Client: The target is a VOC family protein from Micrococcales: MISESTAVATFSTDSIDDAIAFYGTTLGLQVLGPDTVGVEDAMVVRAAGGTAAFIYLKDDHVPATHTVLTLLVDDLDAVVAELGRAGVKPELLEWTDEQGIARGVEGMPPSAWVKDPAGNWVCFTEADMALAGGAAAA

The starting minibinder is: SEVAANILFAIQHALENHPFSPEQRERIEELAEEIFQASREAPPSMSEDEFLAEVAPLVAEVRAIVLAYKRERQ

Backbone model:
């Protein structure tokens, strides 16, 4: 049944090695690369809720102009600090502060965007992980 | 298991996107079937790390075929 499905973000990269380094080493997520999946042109990224993304090599890759992956986090300020220690700065946008954090309209969760090495947009959005994680874990 | 599904999906992606020889395709498909059967037969208590270790030789053989395919096309 479609209503019982589990969603996975799917997007391309121009370098599997660079994507592995970014999502695995830089972001600290679990990555299933060629050593684990047995192929050279695809990889899997997993987060606390399970499989988050399938990333495939595309010779003619063009980065999307929109967010391809959103990661729900408990404490965005702490995540931005962690990114900074890893050498990653959130993108400075019209609606962000000088740290690259969008706090938006009152009541909206804070968000920050980074680009992966292939130019894809990844968003970190603050959410109560205990309440939000049920959908991802289920 | 979810990690088995991840592996099998990645192998299927490669099969769909590369013109492997009939012999290479047949062997990769055989190895993928063995990975699938290992997942079906895995006891519920088996951790992901234990499963990955169990199928590692099968995955290594898939990868050897993929690398040979790439060398043939260089």
């Amino acid at each position: 049944m479609i209503s019982e499905s589990t969603a996975v973000a799917t997007f391309s990269t121009d370098s599997i090695d660079d994507a592995i380094a970014f999502y695995g080493t830089t972001l600290g997520l679990q990555v299933l690369g060629p050593d684990t999946v047995g192929v050279e042109d695809a990889m899997v990224v997993r987060a606390a809720g399970g499989t988050a993304a399938f990333i495939y090599l595309k010779d003619d890759h063009v980065p999307a102009t929109h967010t391809v992956l959103t990661l729900l986090v408990d404490d965005l300020d702490a995540v931005v600090a962690e990114l900074g220690r890893a050498g990653v700065k959130p993108e400075l946008l019209e609606w962000t502060d000088e740290q690259g954090i969008a706090r938006g309209v009152e009541g909206m969760p804070p968000s920050a965007w980074v680009k992966d090495p292939a130019g894809n947009w990844v968003c970190f959005t603050e959410a109560d992980m205990a309440l939000a994680g049920g959908a991802a874990a289920a | 298991s979810e990690v088995a599904a991840n592996i099998l999906f990645a192998i299927q992606h490669a099969l769909e996107n590369h013109p492997f020889s009939p012999e290479q395709r047949e062997r990769i498909e055989e190895l993928a079937e063995e990975i699938f059967q290992a997942s079906r037969e895995a006891p519920p208590s088996m951790s992901e790390d234990e499963f990955l270790a169990e199928v590692a030789p099968l995955v290594a053989e898939v990868r050897a075929i993929v690398l040979a395919y790439k060398r043939e096309r260089q």

Consultant: Every structure and binding outcome here is a computed prediction, not an assay measurement.

Client: The first design makes I7L and V62F. Binder I7, in helix 1, rests on target V37, and V62, in helix 3, on target G38. What happens?

Consultant: It comes out far behind the starting design, which remains the incumbent. L7 shifts to target T36 and F62 reaches G38 and V39, while binder A14 loses target V39. The ring may crowd this loop.

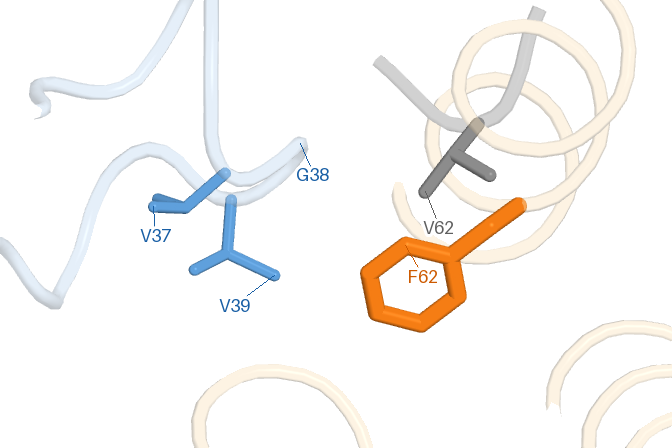
Binder edit V62F beside target V37, G38 and V39, with the old side chain gray, the new one orange and target residues blue. Here and below, any dashes link polar atoms that lie close in one sampled model; only those that persist from model to model count as bonds in the text.

Client: What about F9W and E48L? Binder F9 lies against target F54, and E48 forms a salt bridge with target R46.

Consultant: The prediction puts it behind. W9 keeps F54 and adds target V8, but L48 only grazes Q30 and R46. Losing the charge pair is a plausible cost.

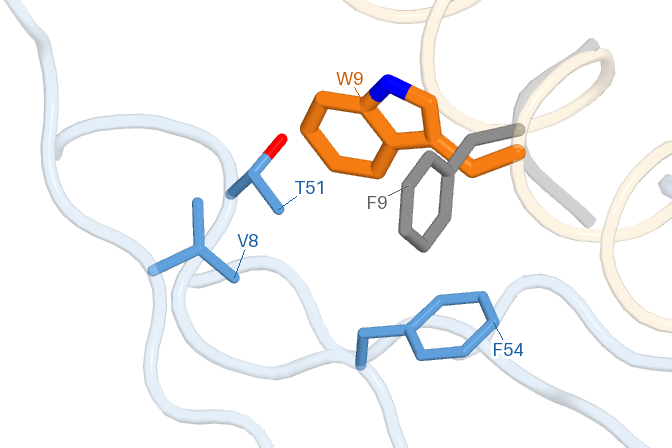
F9W near target V8, T51 and F54.

Client: And A14V with V59G? Binder A14 touches target V39, and V59 touches target T36.

Consultant: That falls far behind. V14 still meets V39, but G59 hardly reaches the target, and binder V62 loses target G38. Glycine may loosen helix 3, or valine may be too bulky at 14.

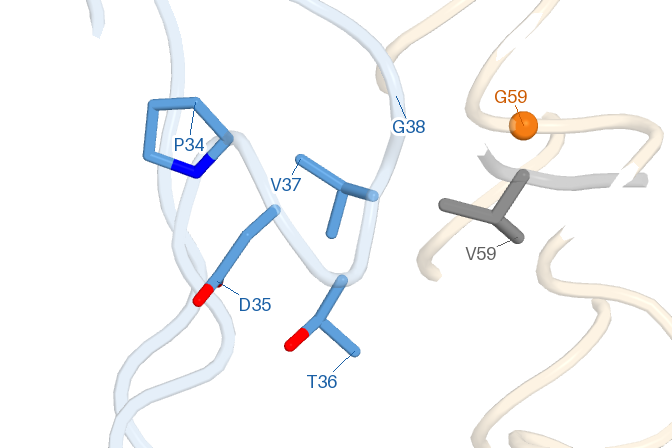
V59G near target P34 through G38.

Client: Binder I7 and A10 both sit against target V37. How do I7A and A10G fare?

Consultant: Far behind, with no reliable placement on the target. Both edits strip nonpolar surface from around V37, which probably matters, and glycine also tends to destabilize helices.

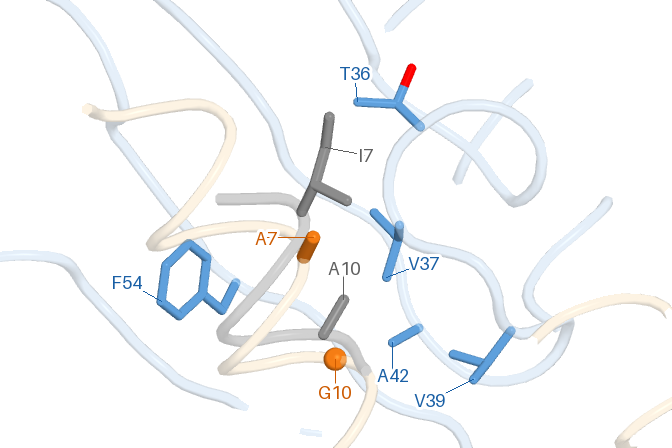
A10G and I7A near target T36, V37 and V39.

Client: Next are N6E and V59L. Binder N6 contacts target L32 and V44 and hydrogen-bonds to T51, while V59 meets target T36.

Consultant: This design lands far behind. E6 keeps those contacts and gains a salt bridge with target R46, but binder E2 loses its own, and I7 leaves target V37. L59 only brushes the target. The longer side chains may push the helices out of position.

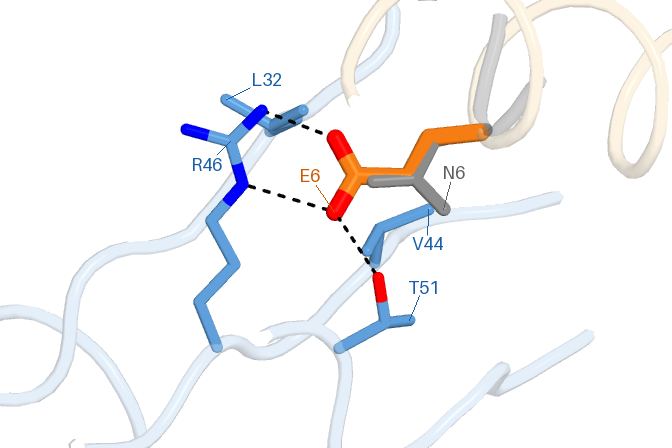
N6E among target L32, V44, R46 and T51.

Client: What of F9H, H13W and E16R? Binder F9 touches target F54, H13 touches F54 and Y56, and E16 has no lasting contact.

Consultant: The prediction is about level, so the incumbent stays. H9 keeps F54, R16 remains unengaged, and W13 extends to target V39, D41 and A42. Binder R63 loses a backbone hydrogen bond to target G38, perhaps offsetting that gain.

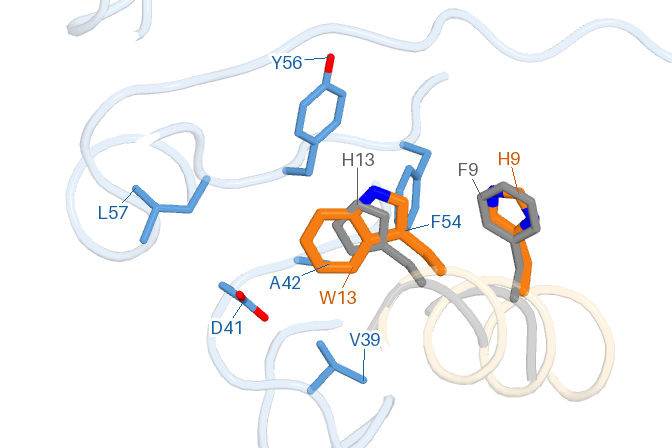
H13W and F9H near target V39, D41, A42, F54 and Y56.

Client: How about I7Q, H18R and L67K? Binder I7 covers target V37, loop residue H18 hydrogen-bonds to target D41, and L67 leans on target E40.

Consultant: It trails by a wide margin. Q7 bonds to the target's T36 backbone, R18 pairs with D41, and K67 scarcely touches E40. These polar contacts apparently cannot replace the lost packing.

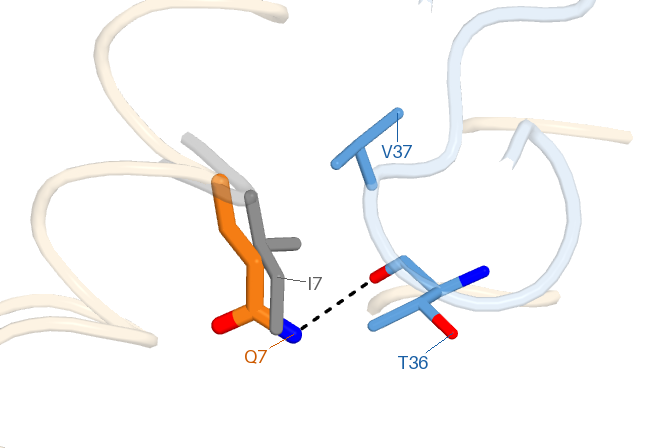
I7Q beside target T36 and V37.

Client: Then V59T and V66H? Binder V59 rests on target T36, and V66 on target V39 and E40.

Consultant: This comes out ahead in the prediction and becomes the incumbent. T59 touches the target only lightly, while H66 keeps both contacts and hydrogen-bonds to the E40 backbone. That bond may anchor the target's loop, though the edits' shares cannot be separated.

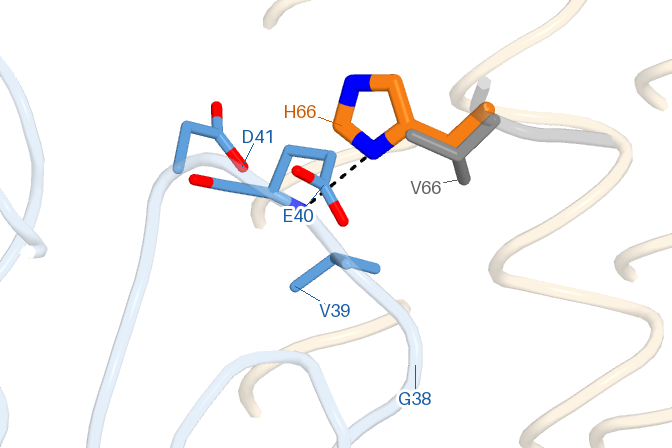
V66H beside target G38, V39, E40 and D41.

Client: And F9K with V62T? Binder F9 meets target F54, and V62 now just skims target G38 and V39.

Consultant: It finishes about even, and neither edit is kept. K9 still lies on F54, and T62 on G38. Lysine's hydrocarbon stem seems able to stand in for the ring, and threonine preserves valine's shape.

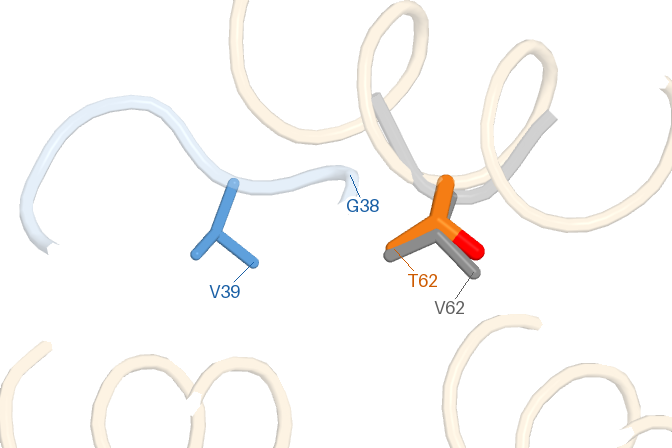
V62T beside target G38 and V39.

Client: What about A10G, A14Y and H66N? Binder A10 contacts target V37, A14 contacts V39, and H66 holds V39 and E40.

Consultant: The design drops far behind and has no dependable binding position. Removing a methyl at 10, forcing in a ring at 14 or shortening 66 could each spoil the fit.

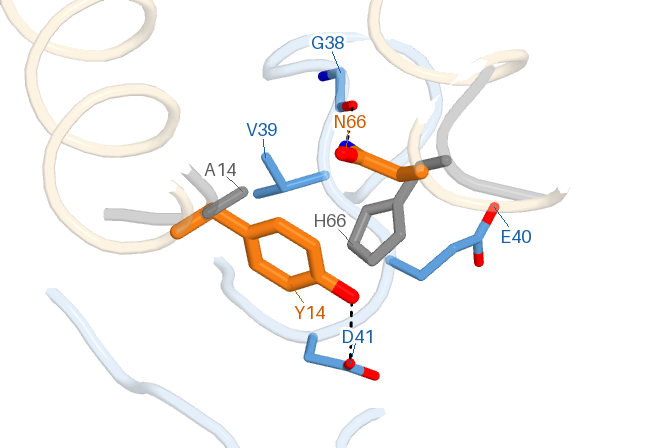
H66N and A14Y near target G38 through D41.

Client: Now N6D and H18N. Binder N6 sits by target L32, V44 and T51, and H18 touches and hydrogen-bonds to target D41.

Consultant: The prediction places this ahead, and both edits carry forward. N18 keeps the D41 bond. D6 retains its neighbors and adds a salt bridge with target R46. Unlike glutamate, aspartate supplies the charge without extra length, which may explain the difference.

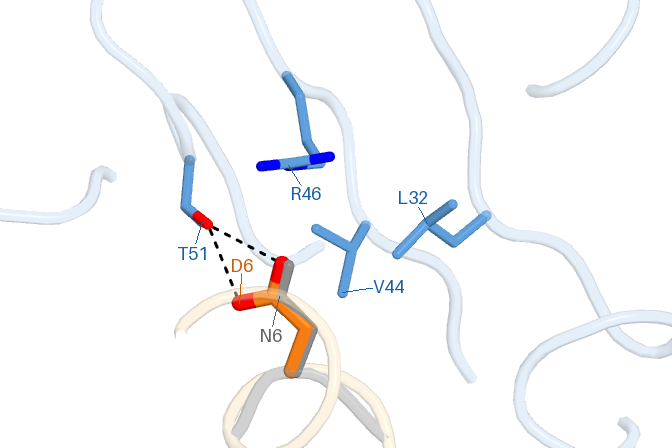
N6D among target L32, V44, R46 and T51.

Client: How do R63Q and L67F do? Binder R63 contacts target P34, D35 and G38 and forms a salt bridge with E40, which L67 also touches.

Consultant: They come out behind. Q63 keeps the backbone bond to G38 and hydrogen-bonds to D35 and E40, but F67 makes no steady contact. A neutral amide probably suits this acidic patch less well than arginine.

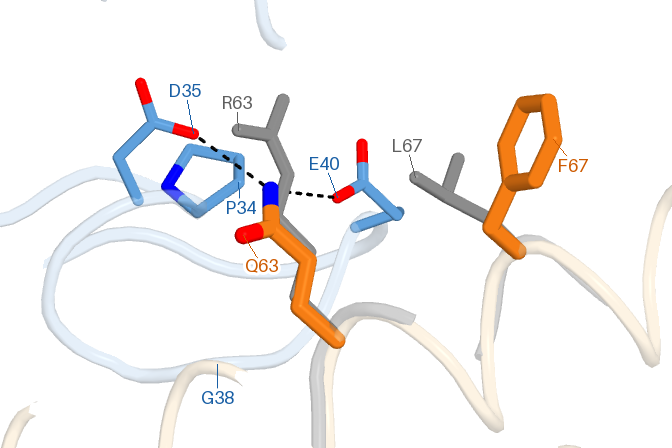
R63Q and L67F near target P34, D35, G38 and E40.

Client: And I11E, A14Q and K70R? Binder I11 grazes target V37 and V39, A14 meets V39, and K70 lies along target E40.

Consultant: That ends up far behind, without a trustworthy bound arrangement. Placing a charge and a larger polar group beside the target's valines is a likely cause.

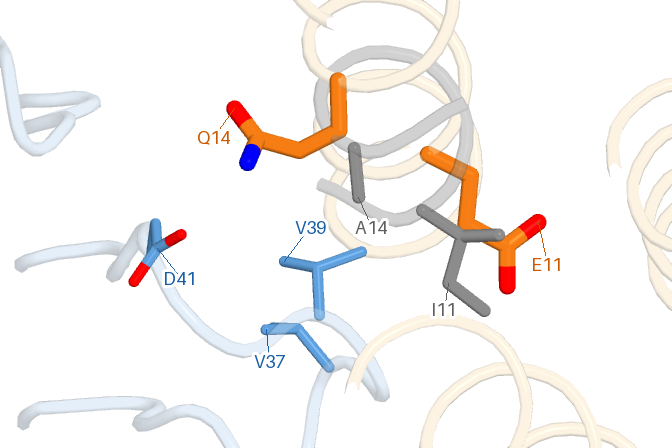
A14Q and I11E near target V37, V39 and D41.

Client: What about F9R, V62I and K70L? Binder F9 touches target F54, V62 touches G38, and K70 touches E40.

Consultant: This moves ahead in the prediction and takes over as incumbent. R9 keeps F54 and hydrogen-bonds to target T10, I62 skims G38 and V39, and L70 stays on E40. Binder H13 also gains target A42. The new bond may help, but no edit is isolated.

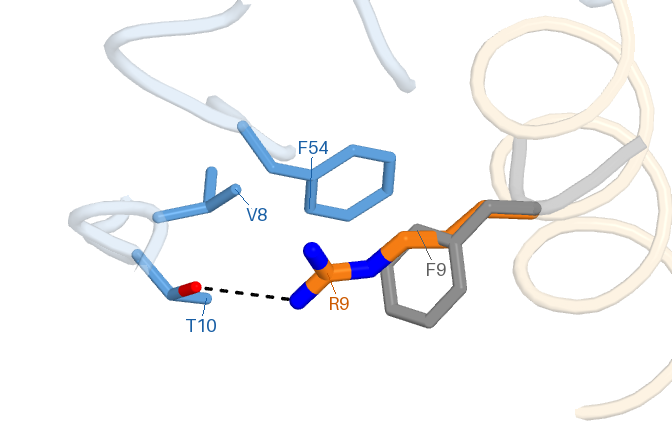
F9R beside target V8, T10 and F54.

Client: Then R9K and I62Y? Binder R9 engages target T10 and F54, and I62 lightly touches target G38 and V39.

Consultant: It slips far behind, with no credible placement. Lysine at 9 is tolerated in an earlier design, so suspicion falls on tyrosine, echoing the design with phenylalanine at 62.

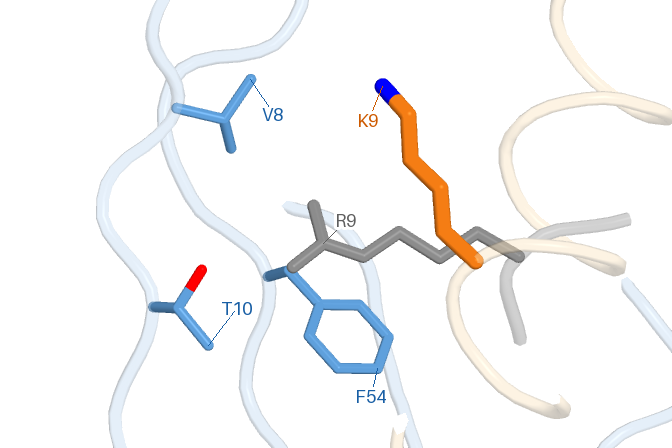
R9K beside target V8, T10 and F54.

Client: And R9L with E48D? Binder R9 contacts target T10 and F54, while E48 pairs with target R46.

Consultant: The two designs are roughly tied, and the incumbent stands. L9 keeps F54 without the T10 bond, and D48 preserves the salt bridge. That suggests the T10 bond is dispensable.

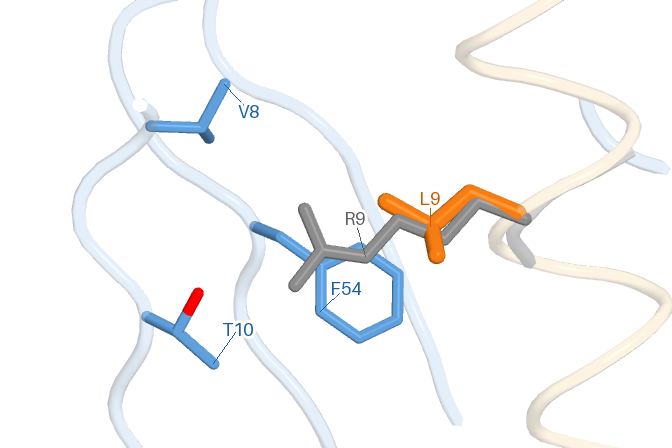
R9L beside target V8, T10 and F54.

Client: Which design is best overall?

Consultant: The incumbent, carrying N6D, F9R, H18N, V59T, V62I, V66H and K70L, is predicted to be far ahead of the start: SEVAADILRAIQHALENNPFSPEQRERIEELAEEIFQASREAPPSMSEDEFLAEVAPLTAEIRAIHLAYLRERQ

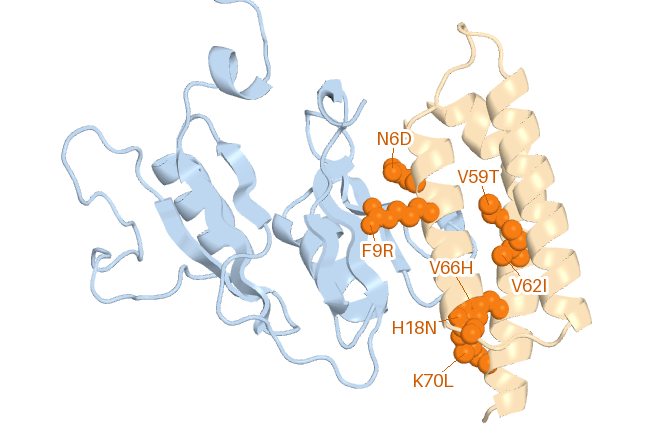
The final complex, with the target pale blue, the binder pale orange and side chains changed from the start as orange spheres.

Client: What does this target want from a binder?

Consultant: Because edits come in groups, preferences at single positions are inferences. The predictions favor a snug nonpolar fit over target V37 and V39, using binder I7, A10 and A14. Around target R46 they favor acids: E2, a short D6, and glutamate or aspartate at 48. Binder H13 covers target F54 and Y56, position 9 accepts varied side chains that reach F54, and N18 bonds to target D41.

On helix 3, they favor compact, branched residues at 59 and 62, with R63 pairing with target E40, H66 bonding to its backbone, and L67 and L70 alongside. They disfavor rings at 62, glycine at 10 or 59, anything larger than alanine at 14, and trading the packing on the target's valines for polar contacts.